Side-chain swaps in a minibinder against a hemoglobin-like flavoprotein

The target was a hemoglobin-like flavoprotein from Burkholderiales.

Target sequence: MTPHEIHLIRHSFNLVQPHAADTAQQFYDNLFDADPGLRALFRTDIRHQGERLMTMLAAAIRVLDDPYTLHAALRLLGRRHVGYGVQPAHYATVGAALIKTLRDGLGDAFTAEVHDAWAAMYGVVSRTMMEAAHEGAGVQTAMP

Starting binder sequence: MIFPFDDDDIQMVKYLAVIYAKGPSKLSKEELEKFYNFFKKFAKKNKDAKKMAKLLYKYLKKQ

Folding the sequences together gives this model.
């Protein structure tokens, strides 16, 4: 990721943080509207999961300029998510819900370049996590 | 990352950030013990956690 993309993500995330609880609620509403079956993966109250989401997102954004930390974290998370029942197709659904949430929450601040920066970040996140998940399954296949 | 299903997922990211920011050779004995015990908890079911626990143990034994 480029320094400019990291700047755009950090700036737009700072605009979201004062509304973190509402943002997290909107994300899960969007996610479950897109795939109601995903609700079964969450054993905890969604409000509590929303607090975890915003805390995790803040932690990940803080290390975006540290590719070694980011990569190690994403690998561990990717492997753990297999145990939660997360499937490869779920990453695409999550990405779309995240982008919709940011678009709706940021309004005019969600410019084309902010969109592209968040999409690039999510591309790194999802690819790294899915690669780690495949290695944990004992079968290494070519990823698109 | 988008699905932190429990607090351990969040703690993993926070501890990794400290480990990589300092380097394991500069972690205190107390930090090494805390991080080792945390990652060891997951090592049976997670190869990446096992690798991290082994790395931390290597530096802990040098103390």
């Amino acid at each position: 990721m480029t320094p400019h993309e990291i700047h755009l993500i950090r700036h737009s995330f700072n605009l979201v943080q004062p509304h973190a609880a509402d943002t997290a609620q909107q994300f899960y509403d969007n996610l479950f509207d897109a795939d109601p079956g995903l609700r079964a993966l969450f054993r905890t109250d969604i409000r509590h999961q929303g607090e975890r989401l915003m805390t995790m997102l803040a932690a990940a954004i803080r290390v975006l300029d540290d590719p070694y930390t980011l990569h190690a974290a994403l690998r561990l998370l990717g492997r753990r998510h297999v145990g939660y029942g997360v499937q490869p197709a779920h990453y695409a659904t999550v990405g779309a819900a995240l982008i919709k949430t940011l678009r709706d929450g940021l309004g005019d601040a969600f410019t084309a370049e902010v969109h592209d920066a968040w999409a690039a970040m999510y591309g790194v996140v999802s690819r790294t996590m899915m690669e780690a998940a495949h290695e944990g399954a004992g079968v290494q296949t070519a990823m698109p | 990352m988008i699905f932190p299903f429990d607090d351990d997922d969040i703690q993993m990211v926070k501890y990794l950030a400290v480990i990589y920011a300092k380097g394991p050779s500069k972690l205190s004995k107390e930090e090494l013990e805390k991080f080792y015990n945390f990652f060891k908890k997951f090592a049976k079911k997670n190869k990446d956690a096992k690798k991290m626990a082994k790395l931390l143990y290597k530096y802990l034994k040098k103390q």

Every structure and binding outcome here is a prediction from a modelled interface, not a measurement.

The first variant swapped a proline in the binder's N-terminal loop for isoleucine, P4I. The proline had rested against the target's R52, L53 and M56. Predicted affinity was similar to that of the starting design, which was kept. I4 faced the target's L41, F42 and Y84 and took over a backbone hydrogen bond to H81 from the binder's F3, which now bonded to target Y28. The loop seemed to have traded one workable arrangement for another.

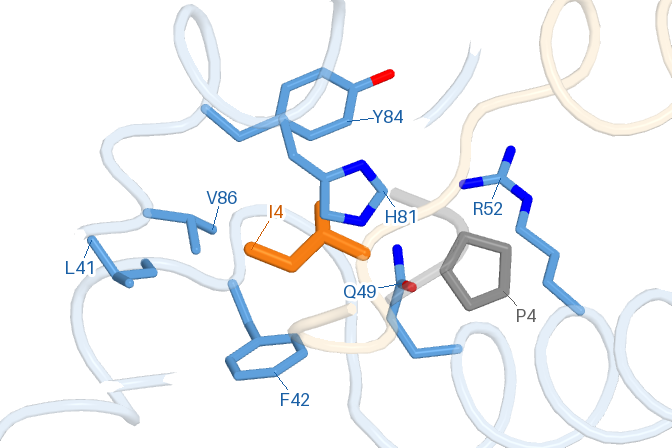
P4I, with the old side chain gray, the new one orange, and target residues including L41, F42, H81 and Y84 blue. Each close-up shows one of several predicted models, with close polar atoms joined by dashes; the discussion ignores those that don't recur across predictions.

Next door, F5L replaced a ring that touched the target's F42 and Y84. Under this swap, computed affinity held steady, and it was not kept. Leucine lay against target R52 and M56 and retained the backbone hydrogen bond to R52, though not to Q49. New contacts elsewhere in the loop may have compensated.

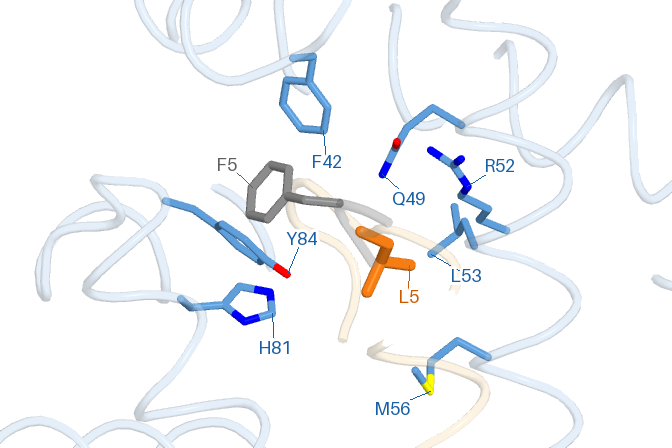
F5L among target residues including F42, R52, M56 and Y84.

In the binder's third helix, D48S removed an aspartate that touched the target's L76 and formed salt bridges with R75 and R79. The swap weakened predicted binding and was dropped. The binder could not be placed reliably on the target, but a short, neutral serine would plausibly be a poor partner for these positively charged arginines.

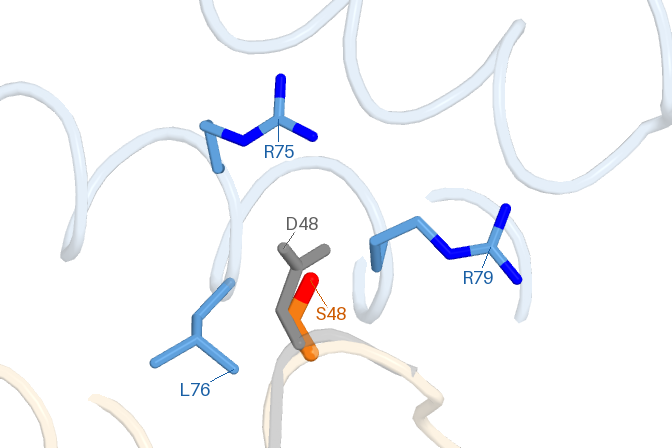
D48S with target R75, L76 and R79.

P4I was then paired with I10V in the first helix. Both original residues touched the target's R52 and M56, with P4 also reaching L53 and I10 reaching T55. This variant was expected to bind about as well as the start, so neither swap was retained. I4 sat as it had on its own, while the smaller V10 kept R52 and M56 but lost T55, apparently at little cost.

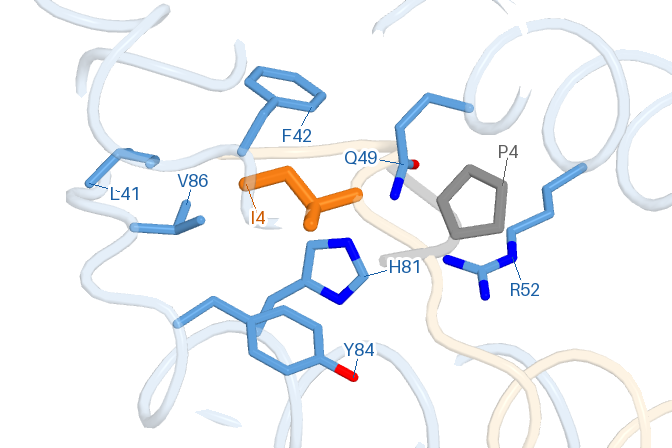
P4I in the double variant, with target residues including L41, F42, H81 and Y84.

I10H put histidine where isoleucine had met the target's R52, T55 and M56. With it, the binder was predicted to hold the target less firmly, and I10 stayed. No trustworthy model of the complex emerged. Since valine had been tolerated, the site probably preferred an aliphatic side chain to a polar ring.

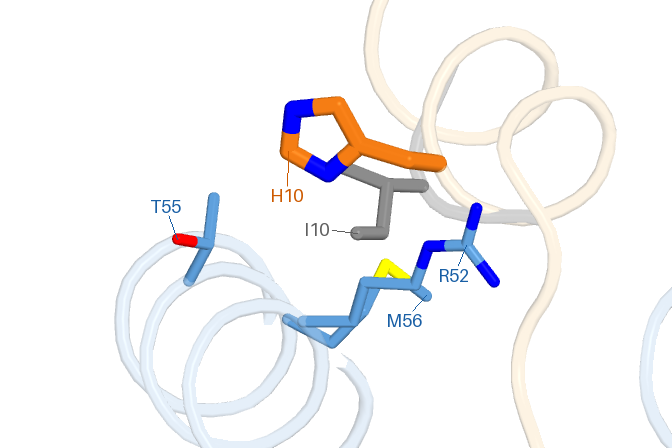
I10H with target R52, T55 and M56.

Farther along that helix, L16T replaced a leucine lying across the target's A72, A73 and L76. Modelled affinity was similar, and the swap was set aside. Threonine reached only the alanines, but the binder's F39 closed in on target L76, perhaps covering the gap.

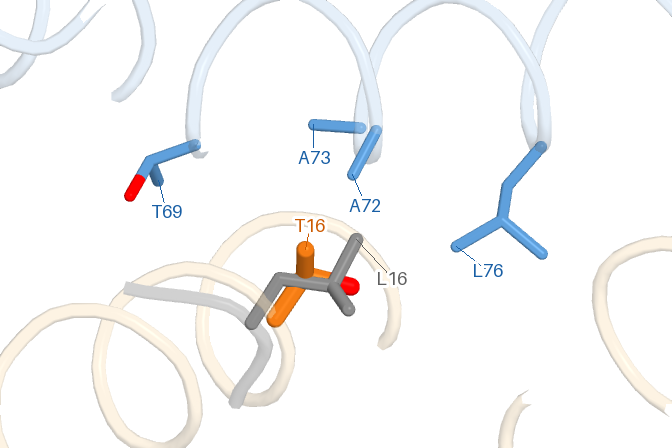
L16T with target T69, A72, A73 and L76.

F39I and A49G together altered residues in the binder's second and third helices that only grazed the target's L76. Predicted affinity went down, and both were discarded. The binder's placement was uncertain, and such faint contacts did not explain the loss. Removing a large ring while adding a flexible glycine might have loosened the binder's own fold.

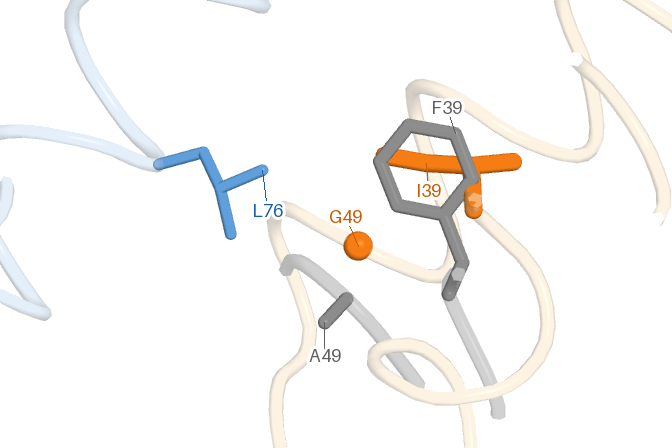
F39I and A49G with target L76.

Another variant combined F3Y and D6S. The binder's F3 had nestled among the target's L31, F42, V86 and V94, and D6 had formed a salt bridge with target R80. The pair weakened modelled binding and was not kept. Y3 touched target L41 in place of those pocket residues, while S6 hydrogen-bonded to R80 and Y84. A hydroxyl is costly to bury in a greasy pocket, though the lost charge could also have been responsible.

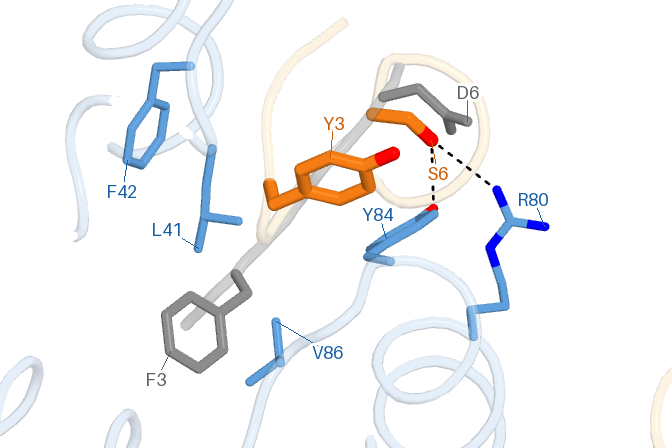
F3Y and D6S, with the old binder laid onto the new pose, beside target L41, F42, R80, Y84 and V86.

Y20W enlarged a first-helix ring that leaned on the target's Y68, T69 and A72. The variant was predicted to bind about equally well, so tyrosine remained. Tryptophan kept only T69, which suggested that the exact fit here mattered little.

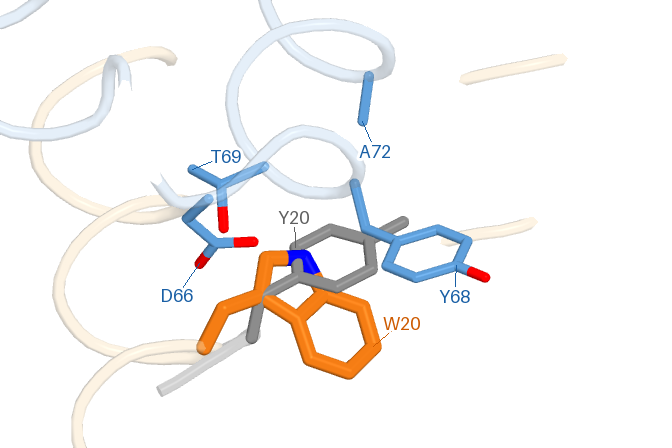
Y20W with target D66, Y68, T69 and A72.

Back in the loop, I2L was combined with P4F. I2 had only brushed the target's L53, while P4 had met R52, L53 and M56. In the model, the binder held the target about as firmly, and neither swap was adopted. L2 reached target L57, and F4 lay against F42 and Y84 with a backbone hydrogen bond to H81. As with P4I, gains and losses appeared to balance.

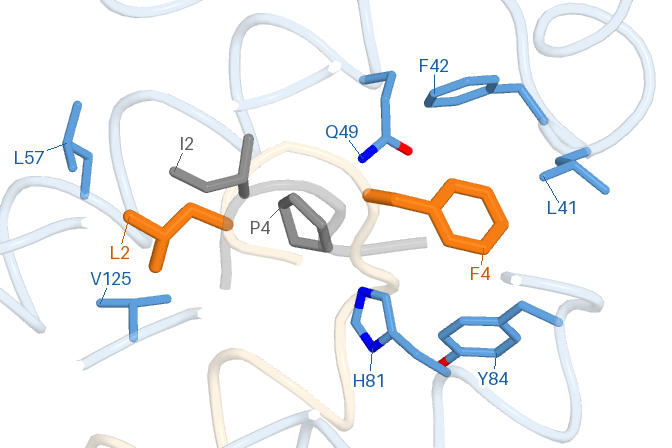
P4F and I2L with target residues including F42, L57, H81 and Y84.

F39Y added a hydroxyl to the binder ring at the fringe of the target's L76. Computed affinity was similar, and F39 was retained. Tyrosine made equally faint contact, so its hydroxyl probably had little to offer the interface.

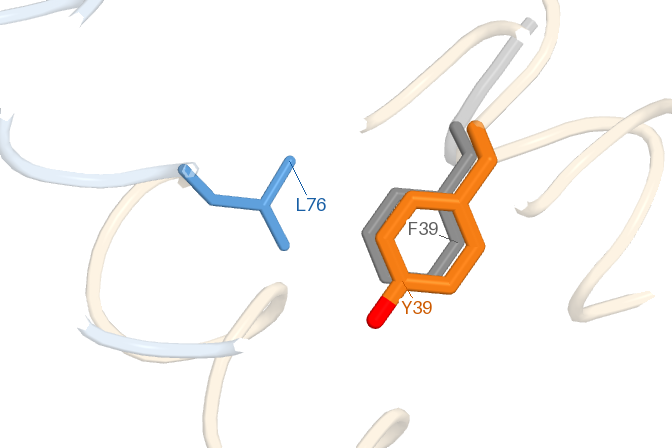
F39Y with target L76.

Next came I2P with P4I, replacing the isoleucine that skimmed the target's L53 and the proline beside R52, L53 and M56. Under these swaps predicted affinity went up, making this the best design so far. P2 fitted against target H81, Y91 and M129. I4 again met L41, F42 and Y84 and bonded to H81 through its backbone, while the backbone of the binder's F3 bonded to target Y28. Because P4I alone had changed little, the gain pointed to I2P, by itself or in partnership. Its rigid ring may have steadied the loop inside the pocket.

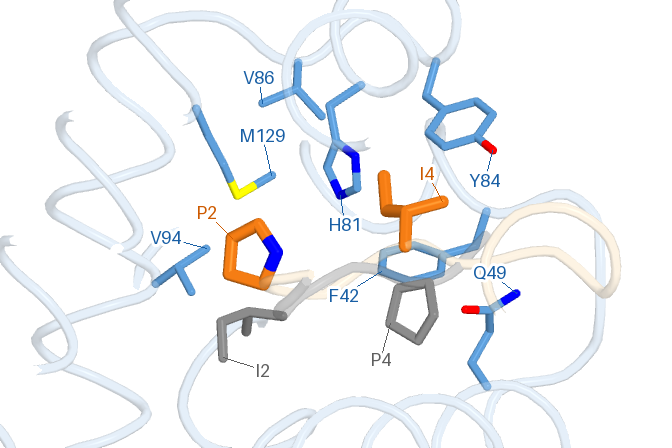
P4I and I2P with target residues including F42, H81, Y84 and M129.

On this new background, F5M replaced a ring that now touched the target's R52, L53, M56 and H81. The swap weakened predicted binding and was rejected. Methionine preserved the backbone hydrogen bonds and the other contacts but lost H81, as did the binder's P2. Leucine had been tolerated in the original loop, so the rearranged loop may have depended more on the ring, or methionine may have been too flexible.

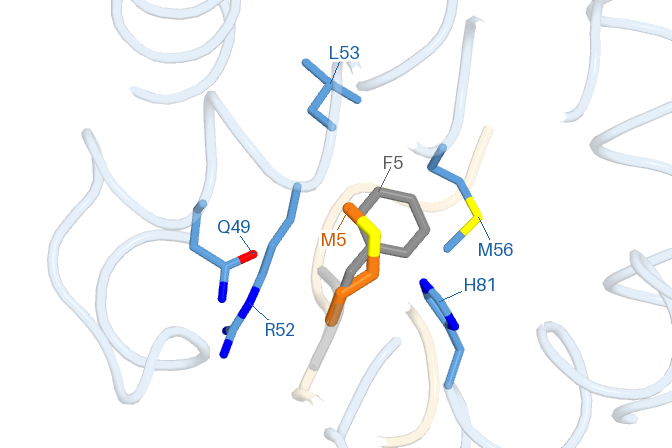
F5M with target Q49, R52, L53, M56 and H81.

A17I enlarged a first-helix alanine that scarcely reached the target's T69. The variant was expected to bind better and became the best design so far. Isoleucine extended to target R62 and V63, probably burying nonpolar surface that alanine had been too short to cover.

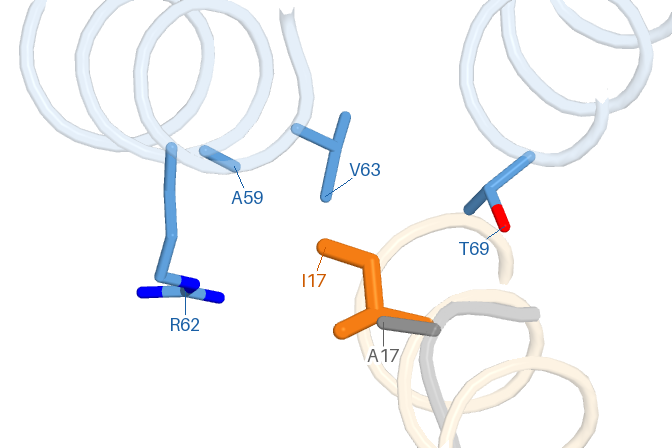
A17I with target A59, R62, V63 and T69.

L16I and D48E were then added together. L16 had covered the target's A72, A73 and L76, and D48 had touched L76 and paired with R75 and R79. With both swaps, the binder was predicted to hold the target more firmly, and both were carried forward. I16 kept the same partners. E48 retained L76 and the salt bridge to R75, but lost R79 and approached the target's similarly charged E135. These contacts did not explain the gain, and neither swap could be credited alone.

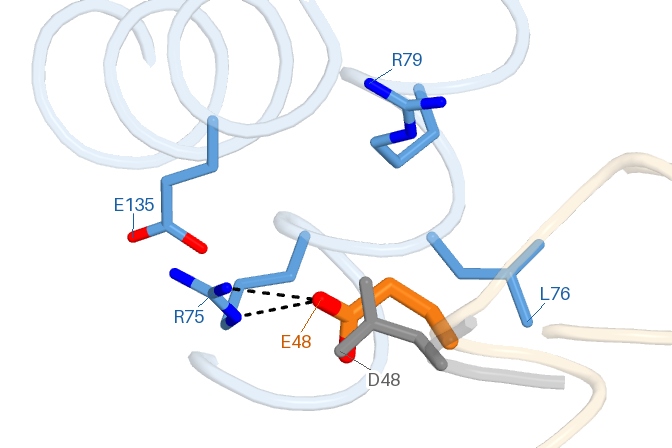
D48E with target R75, L76, R79 and E135.

F42H and E48D changed the binder's own F42, in marginal contact with target R80, and the glutamate beside target R75 and L76. Predicted affinity was lower than for the best design so far, and both were dropped. H42 hydrogen-bonded to R80, and D48 regained the salt bridge to R79, so the contacts did not account for the decline. Histidine may have disturbed the binder's core, or glutamate may have suited position 48 better.

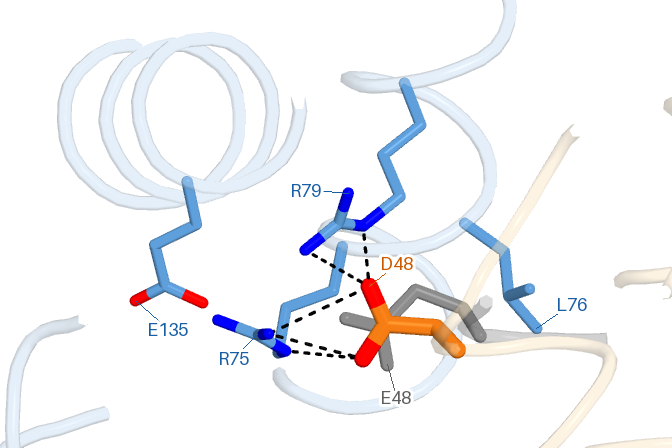
E48D with target R75, L76, R79 and E135.

The best design overall carried I2P, P4I, L16I, A17I and D48E. It was predicted to bind far better than the start, and its interface was modelled with confidence.

Final binder sequence: MPFIFDDDDIQMVKYIIVIYAKGPSKLSKEELEKFYNFFKKFAKKNKEAKKMAKLLYKYLKKQ

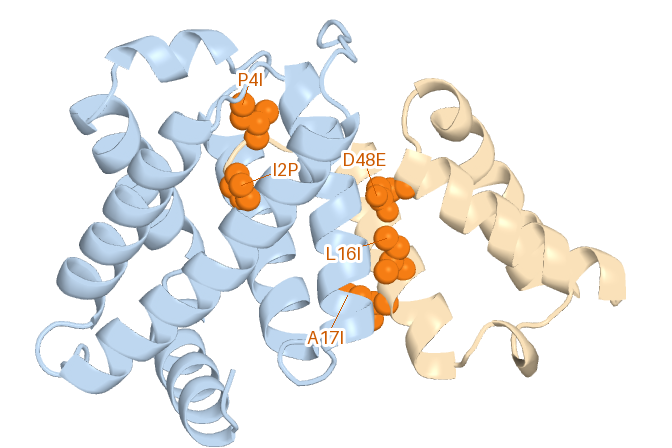
The final complex, with the target pale blue, the binder pale orange, and side chains that differ from the start as orange spheres.

For this target, the predictions favored a nonpolar N-terminal loop that filled the hydrophobic pocket and hydrogen-bonded through its backbone to target Y28, Q49, R52 and H81. The preferred loop paired P2 with I4 and kept phenylalanine at positions 3 and 5. Along the binder's first helix, they favored branched aliphatic side chains at 10, 16 and 17, alongside the untested V13, covering the target from M56 to L77. Positions 16 and 20 tolerated some variation.

Around this nonpolar center, the favored design met target arginines with acids: D6 and D9 at R80, D7 at R52, and E48 at R75. The predictions argued against serine at binder position 48, histidine at 10, and methionine at 5 in the rearranged loop. They also disfavored F3Y with D6S, F39I with A49G, and F42H with E48D, although these were judged only as pairs.